# Shaping a minibinder against a quinone oxidoreductase

A tyrosine on a strand of the target presents both an aromatic ring and backbone groups available for hydrogen bonding. It belongs to the FMN-dependent NADH:quinone oxidoreductase of Rhizobium meliloti, and our binder is a helical protein of 81 residues. None of these designs has been made or assayed, so every structure and binding effect is a prediction.

Target sequence: MKILHIDSGILGEHSVSRRLTSAIVSQLKADRPDAEITYRDLASERVPHLTGAQIMAPADLEGVDALLAADVRIGRQMLEEFLAADTVVVGAPMYNFSIPSQLKAWIDRLAVAGKTFRYTEAGPEGLAKGKKLIVASTRGGHYSVAPASAMDHQETYLRSVFGFFGITDIEFIRAEGLNLGPDQKQFAIAEAEKTIAEGNVLKLAS

Starting binder: SEELKRKVAREAYKQHLIIAGTGSPRIYKRAYNKMAKALKQLFGDDNETISFVITVINFYQMDYEEILELVRTEYAHFLRQ

That tyrosine is the target's Tyr119. The binder's second helix lies along the target's Tyr119 to Gly123, while its third meets Ile55, Ala113, Phe117 to Tyr119, and Phe164. Each design alters the reference, meaning the best binder so far, and is compared with it. The starting binder is the first reference.

## 1. Threonine 55 to isoleucine

Changing threonine 55 to isoleucine is strongly disfavored by the calculation. In the binder's third helix, Thr55 nestles against the target's Ala113, Phe117, Arg118 and Tyr119 and hydrogen-bonds to the Tyr119 backbone. With isoleucine, no reliable complex emerges. Both residues are branched, but isoleucine is larger and lacks a hydroxyl, so it may crowd the site while leaving a backbone group without a partner.

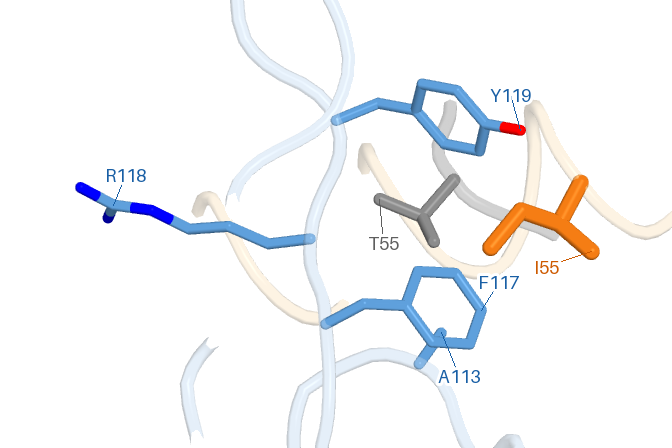
Threonine 55 to isoleucine beside the target's Ala113 and Phe117 to Tyr119, with the old side chain gray, the new one orange and target residues blue. Dashes in these pictures mark polar contacts in a single prediction; some don't hold up in repeat predictions, and the text doesn't count them.

## 2. Tyrosine 32 to lysine

With tyrosine 32 changed to lysine, the design is predicted to bind far worse. Tyr32, on the binder's second helix, rests along the target's Tyr119, Thr120 and Glu121 and also hydrogen-bonds to the Tyr119 backbone. The variant's placement is uncertain. Lysine might seem a good partner for Glu121, but a flexible chain probably cannot replace a broad ring that holds its hydroxyl in position.

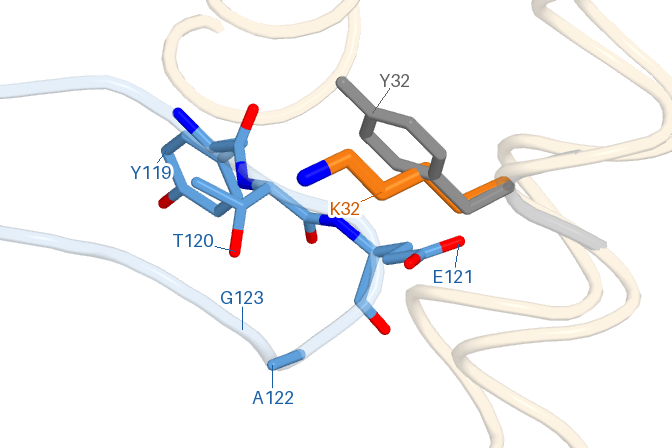
Tyrosine 32 to lysine, laid onto the earlier pose, with the target's Tyr119 to Gly123.

## 3. Lysine 29 to leucine and tyrosine 32 to phenylalanine

Lysine 29 to leucine and tyrosine 32 to phenylalanine are together heavily disfavored by the calculation, which finds no dependable binding arrangement. Phenylalanine keeps the ring but drops the hydroxyl that can bond to the target's Tyr119 backbone. Leucine removes a positive charge that lay against the target's Glu121. Either loss could matter, and a paired change cannot tell us which.

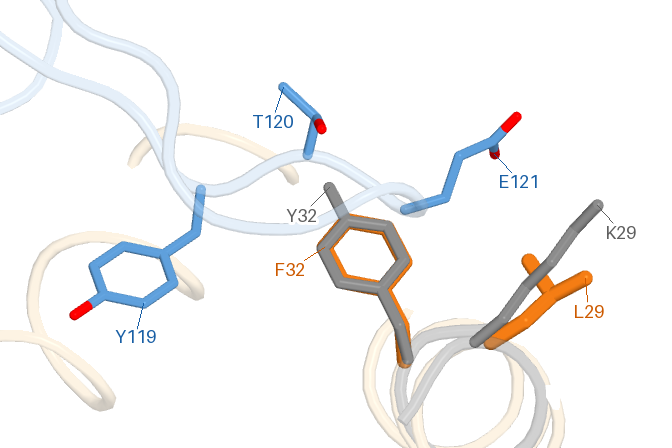
Tyrosine 32 to phenylalanine and lysine 29 to leucine, with the target's Tyr119, Thr120 and Glu121.

## 4. Phenylalanine 59 to asparagine

Replacing phenylalanine 59 with asparagine gives a design predicted to bind worse. From the third helix, Phe59 reaches an aromatic cluster formed by the target's Phe117, Tyr119 and Phe164. Asparagine retains only Phe117, and a new contact between the binder's Tyr75 and the target's Met56 does not make up the difference. A small polar amide is probably poor cover for this hydrophobic surface.

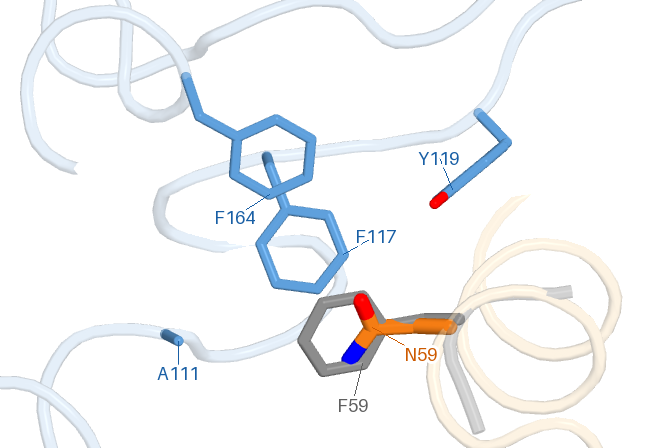
Phenylalanine 59 to asparagine, with the target's Ala111, Phe117, Tyr119 and Phe164.

## 5. Serine 51 to alanine and methionine 62 to histidine

The design combining serine 51 to alanine with methionine 62 to histidine is predicted to bind much worse, and its docking becomes unreliable. The binder's Ser51, in the third helix, only grazes the target's Arg118 and Tyr119, while its loop residue Met62 just brushes the target's Met56. Such faint contacts do not explain so large a loss.

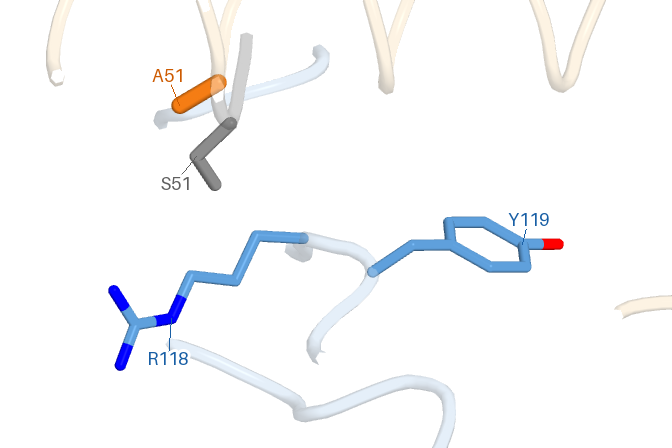
Serine 51 to alanine, laid onto the earlier pose, near the target's Arg118 and Tyr119.

## 6. Asparagine 33 to isoleucine

The calculation strongly disfavors changing asparagine 33 to isoleucine. Asn33, on the second helix, hydrogen-bonds to the target's Glu121, and the variant has no trustworthy position on the target. An amide can donate a hydrogen bond to a carboxylate, whereas a hydrocarbon cannot, which likely accounts for the loss.

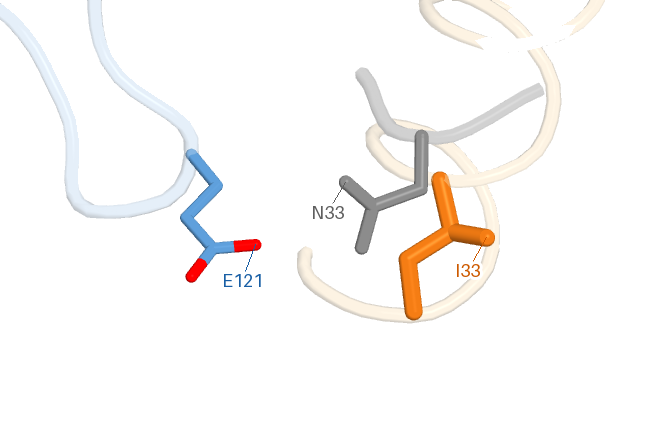
Asparagine 33 to isoleucine, laid onto the earlier pose, beside the target's Glu121.

## 7. Glutamine 41 to leucine and threonine 55 to serine

Glutamine 41 to leucine, paired with threonine 55 to serine, is favored by the calculation. Position 41, in the second helix, makes no lasting target contact before or after. Ser55 gives up threonine's close packing but keeps the hydrogen bond to the target's Tyr119 backbone, and the binder's Ser51 now bonds to that backbone too.

Removing a methyl group may let the helix settle against the strand, although leucine could also contribute by stabilizing its own helix. The credit belongs to the pair, and this design becomes the reference.

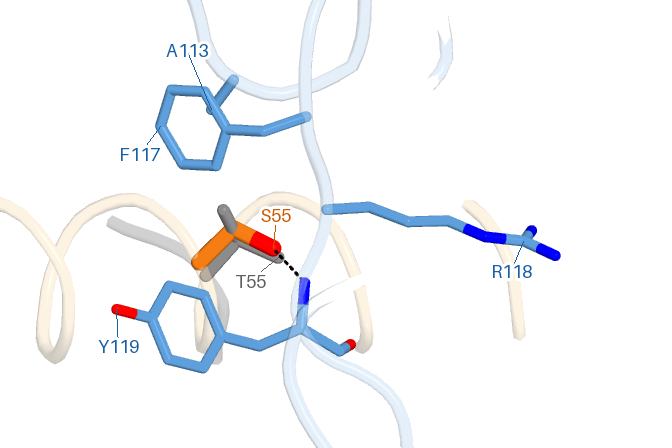
Threonine 55 to serine, with the target's Ala113, Phe117, Arg118 and Tyr119.

## 8. Phenylalanine 59 to tyrosine and glutamine 81 to phenylalanine

Changing phenylalanine 59 to tyrosine and glutamine 81 to phenylalanine leaves predicted binding about the same. Tyr59 touches the target's Ala111, Phe117 and Phe164, just as phenylalanine does in the current reference. At the binder's tail, where Gln81 had no persistent partner, Phe81 meets the target's Ala59, Arg76, Leu79, Val112 and Lys115, and its backbone hydrogen-bonds to Lys115. Added contacts evidently need not improve a prediction, and neither change is kept.

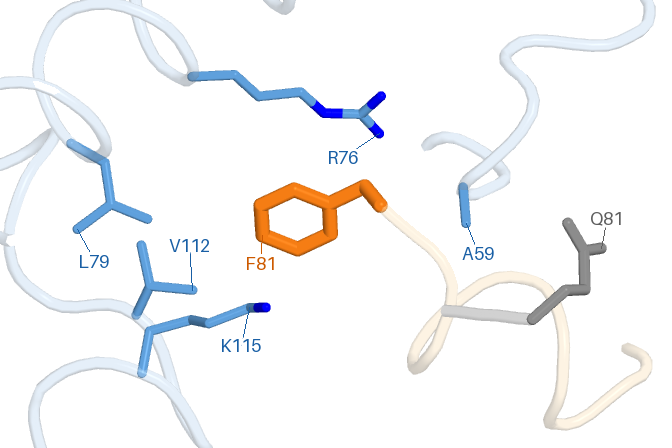
Glutamine 81 to phenylalanine, with the old binder laid onto the new pose, near the target's Ala59, Arg76, Leu79, Val112 and Lys115.

## 9. Serine 55 to leucine

Serine 55 to leucine yields a design predicted to bind far worse. Leucine's side chain cannot make serine's hydrogen bond to the target's Tyr119 backbone, and no convincing complex forms. The parallel with isoleucine suggests that the trouble is bulk or lost polarity, whichever way the side chain branches.

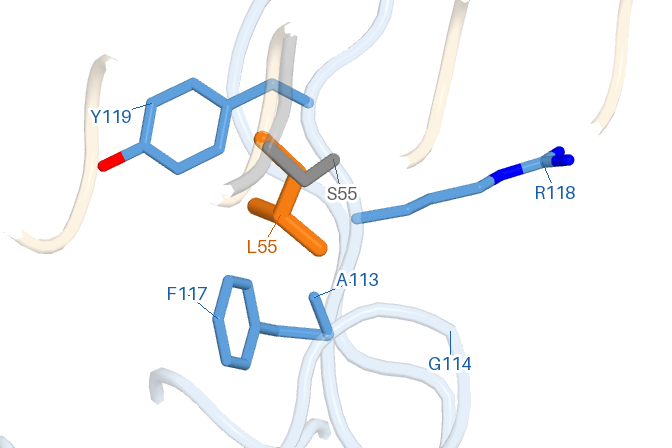
Serine 55 to leucine, laid onto the earlier pose, with the target's Ala113, Gly114 and Phe117 to Tyr119.

## 10. Tyrosine 60 to glutamate and leucine 79 to isoleucine

Together, tyrosine 60 to glutamate and leucine 79 to isoleucine are sharply disfavored by the calculation, leaving the binder's placement in doubt. The binder's Tyr60, in the third helix, leans on the target's Ile55, while its Leu79, in the fourth, scarcely reaches the target's Ala59. Putting a charge against a hydrophobic residue is the likelier cost, but neither change is examined alone.

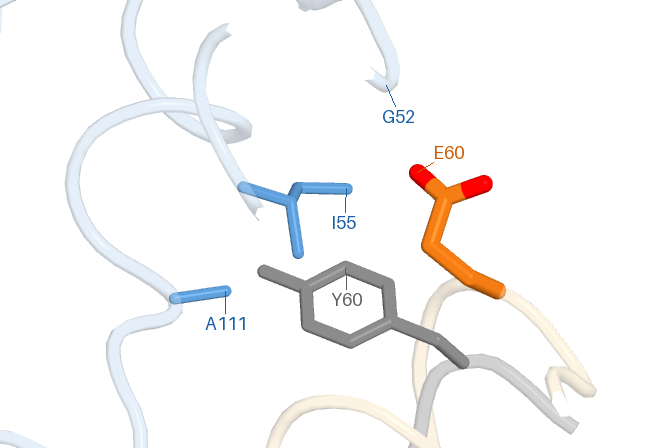
Tyrosine 60 to glutamate, laid onto the earlier pose, with the target's Gly52, Ile55 and Ala111.

## 11. Serine 51 to alanine and serine 55 to tyrosine

With serine 51 changed to alanine and serine 55 to tyrosine, the binder is predicted to bind much worse. Both serines hydrogen-bond to the target's Tyr119 backbone in the reference, and the variant finds no well-defined fit. Alanine has no hydroxyl, and tyrosine carries its own at the far end of a bulky ring, probably too far out to substitute. Their separate effects remain unknown.

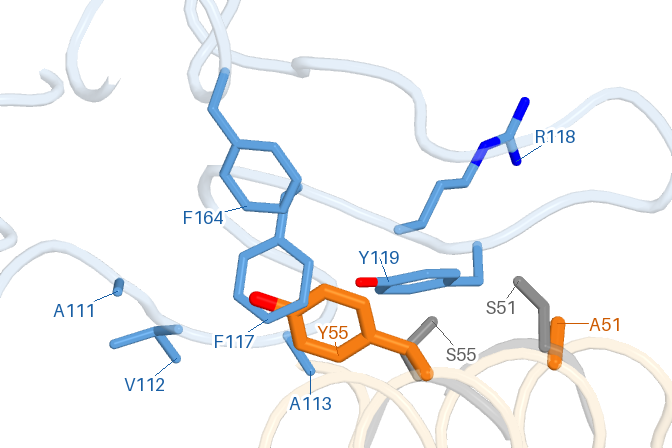
Serine 55 to tyrosine and serine 51 to alanine, laid onto the earlier pose, with the target's Ala111 to Ala113, Phe117 to Tyr119, and Phe164.

## 12. Serine 55 to aspartate and histidine 77 to isoleucine

The calculation disfavors serine 55 to aspartate combined with histidine 77 to isoleucine. Asp55 preserves the bond to the target's Tyr119 backbone and touches Ala113 and Arg118, though the binder's Ser51 loses its bond. In the fourth helix, His77 lay against the target's Pro58 and formed a backbone-to-backbone hydrogen bond with Ala59; Ile77 keeps neither.

The binder's Tyr75 and Phe78 pick up the target's Met56 and Pro58, respectively, without rescuing the design. Aspartate's retained bond fits a preference for compact polar residues at 55, but either change could cause the decline.

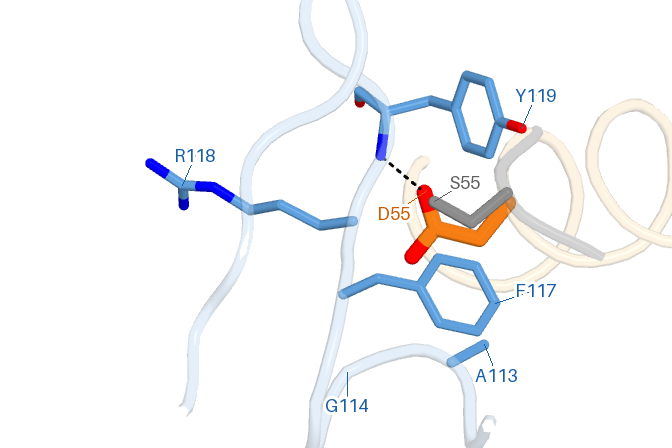
Serine 55 to aspartate, with the target's Ala113, Gly114 and Phe117 to Tyr119.

## 13. Glutamine 81 to arginine

Changing glutamine 81 to arginine produces a design predicted to bind better. Neither residue holds a steady contact with the target. Elsewhere, the binder's Met62 settles against the target's Met56, and its Ser51 loses the bond to Tyr119. A positive tail might suit the target's acidic Asp60 and Glu62, but the contacts offer no direct explanation. This design becomes the reference.

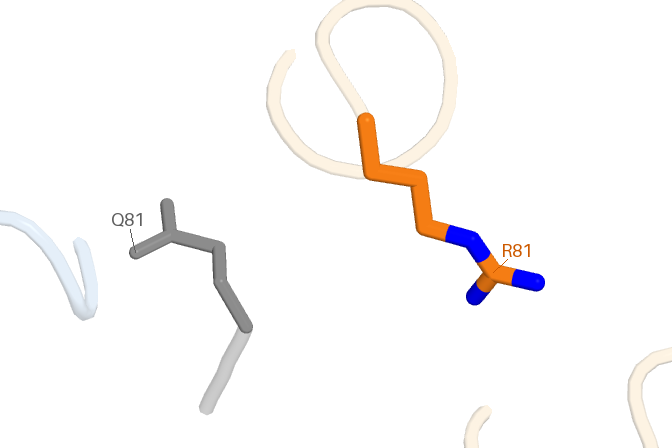
Glutamine 81 to arginine, with the old binder laid onto the new pose and no target residue close enough to draw.

## 14. Histidine 77 to glutamine

Histidine 77 to glutamine is disfavored by the calculation. His77 touches the target's Ala59 in this reference, while Gln77 has no stable partner. The binder also loses Met62's contact with the target's Met56 and Arg80's salt bridge to the target's Asp60.

The binder's Ser51 regains its bond, and Tyr75 and Phe78 again meet the target's Met56 and Pro58. That echoes design 12 and suggests that histidine helps seat the fourth helix along this target loop.

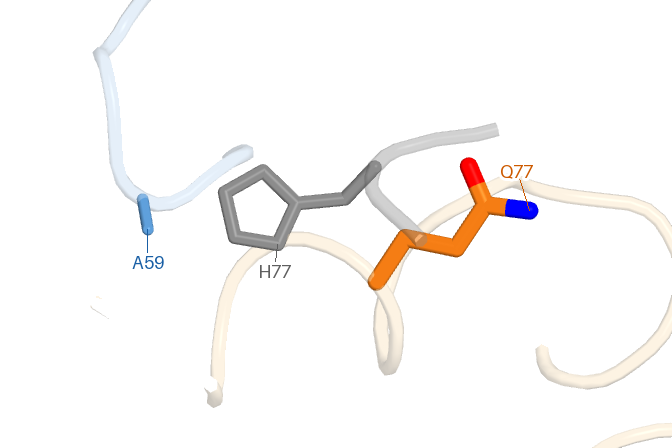
Histidine 77 to glutamine, beside the target's Ala59.

## 15. Lysine 5 to alanine

The design with lysine 5 changed to alanine is predicted to bind better. This position, in the first helix, has no sustained target contact in either form, so the interface does not explain the gain. Alanine's strong helical preference may steady the fold. The change is kept.

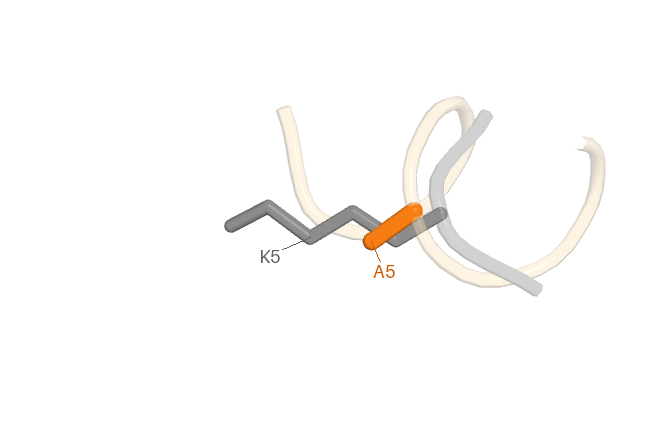
Lysine 5 to alanine, with no target residue close enough to draw.

## The resulting binder

The best design carries lysine 5 to alanine, glutamine 41 to leucine, threonine 55 to serine and glutamine 81 to arginine. It is predicted to bind far better than the starting binder, with a confidently modelled interface.

Final binder: SEELARKVAREAYKQHLIIAGTGSPRIYKRAYNKMAKALKLLFGDDNETISFVISVINFYQMDYEEILELVRTEYAHFLRR

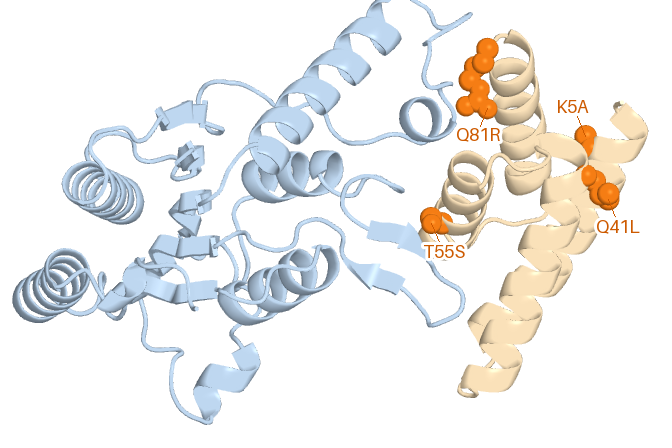
The final complex, with the target pale blue, the binder pale orange and side chains that differ from the start as orange spheres.

## What this target wants

The predictions favor satisfying the target's Tyr119 backbone with a tyrosine at binder position 32 and a small polar residue at 55, where serine appears in the best design. Alongside, Asn33 supplies a hydrogen bond to the target's Glu121, and the binder's Tyr28 and Lys29 flank that glutamate.

They also favor an aromatic ring at binder position 59, against the target's Ala111, Phe117 and Phe164. Retaining Tyr60 against the target's Ile55 looks prudent, though that evidence comes from a paired change. Along the target's Pro58 to Glu62 loop, the preferred design keeps His77 and a positive Arg80, both meeting the target's Asp60.

The changes to avoid, according to these predictions, are bulky side chains at binder position 55, lysine at 32, a hydrophobic replacement at 33, a small polar residue at 59 and loss of the histidine at 77. Positions without steady target contacts also deserve attention, since Ala5 and Arg81 each improve predicted binding on their own.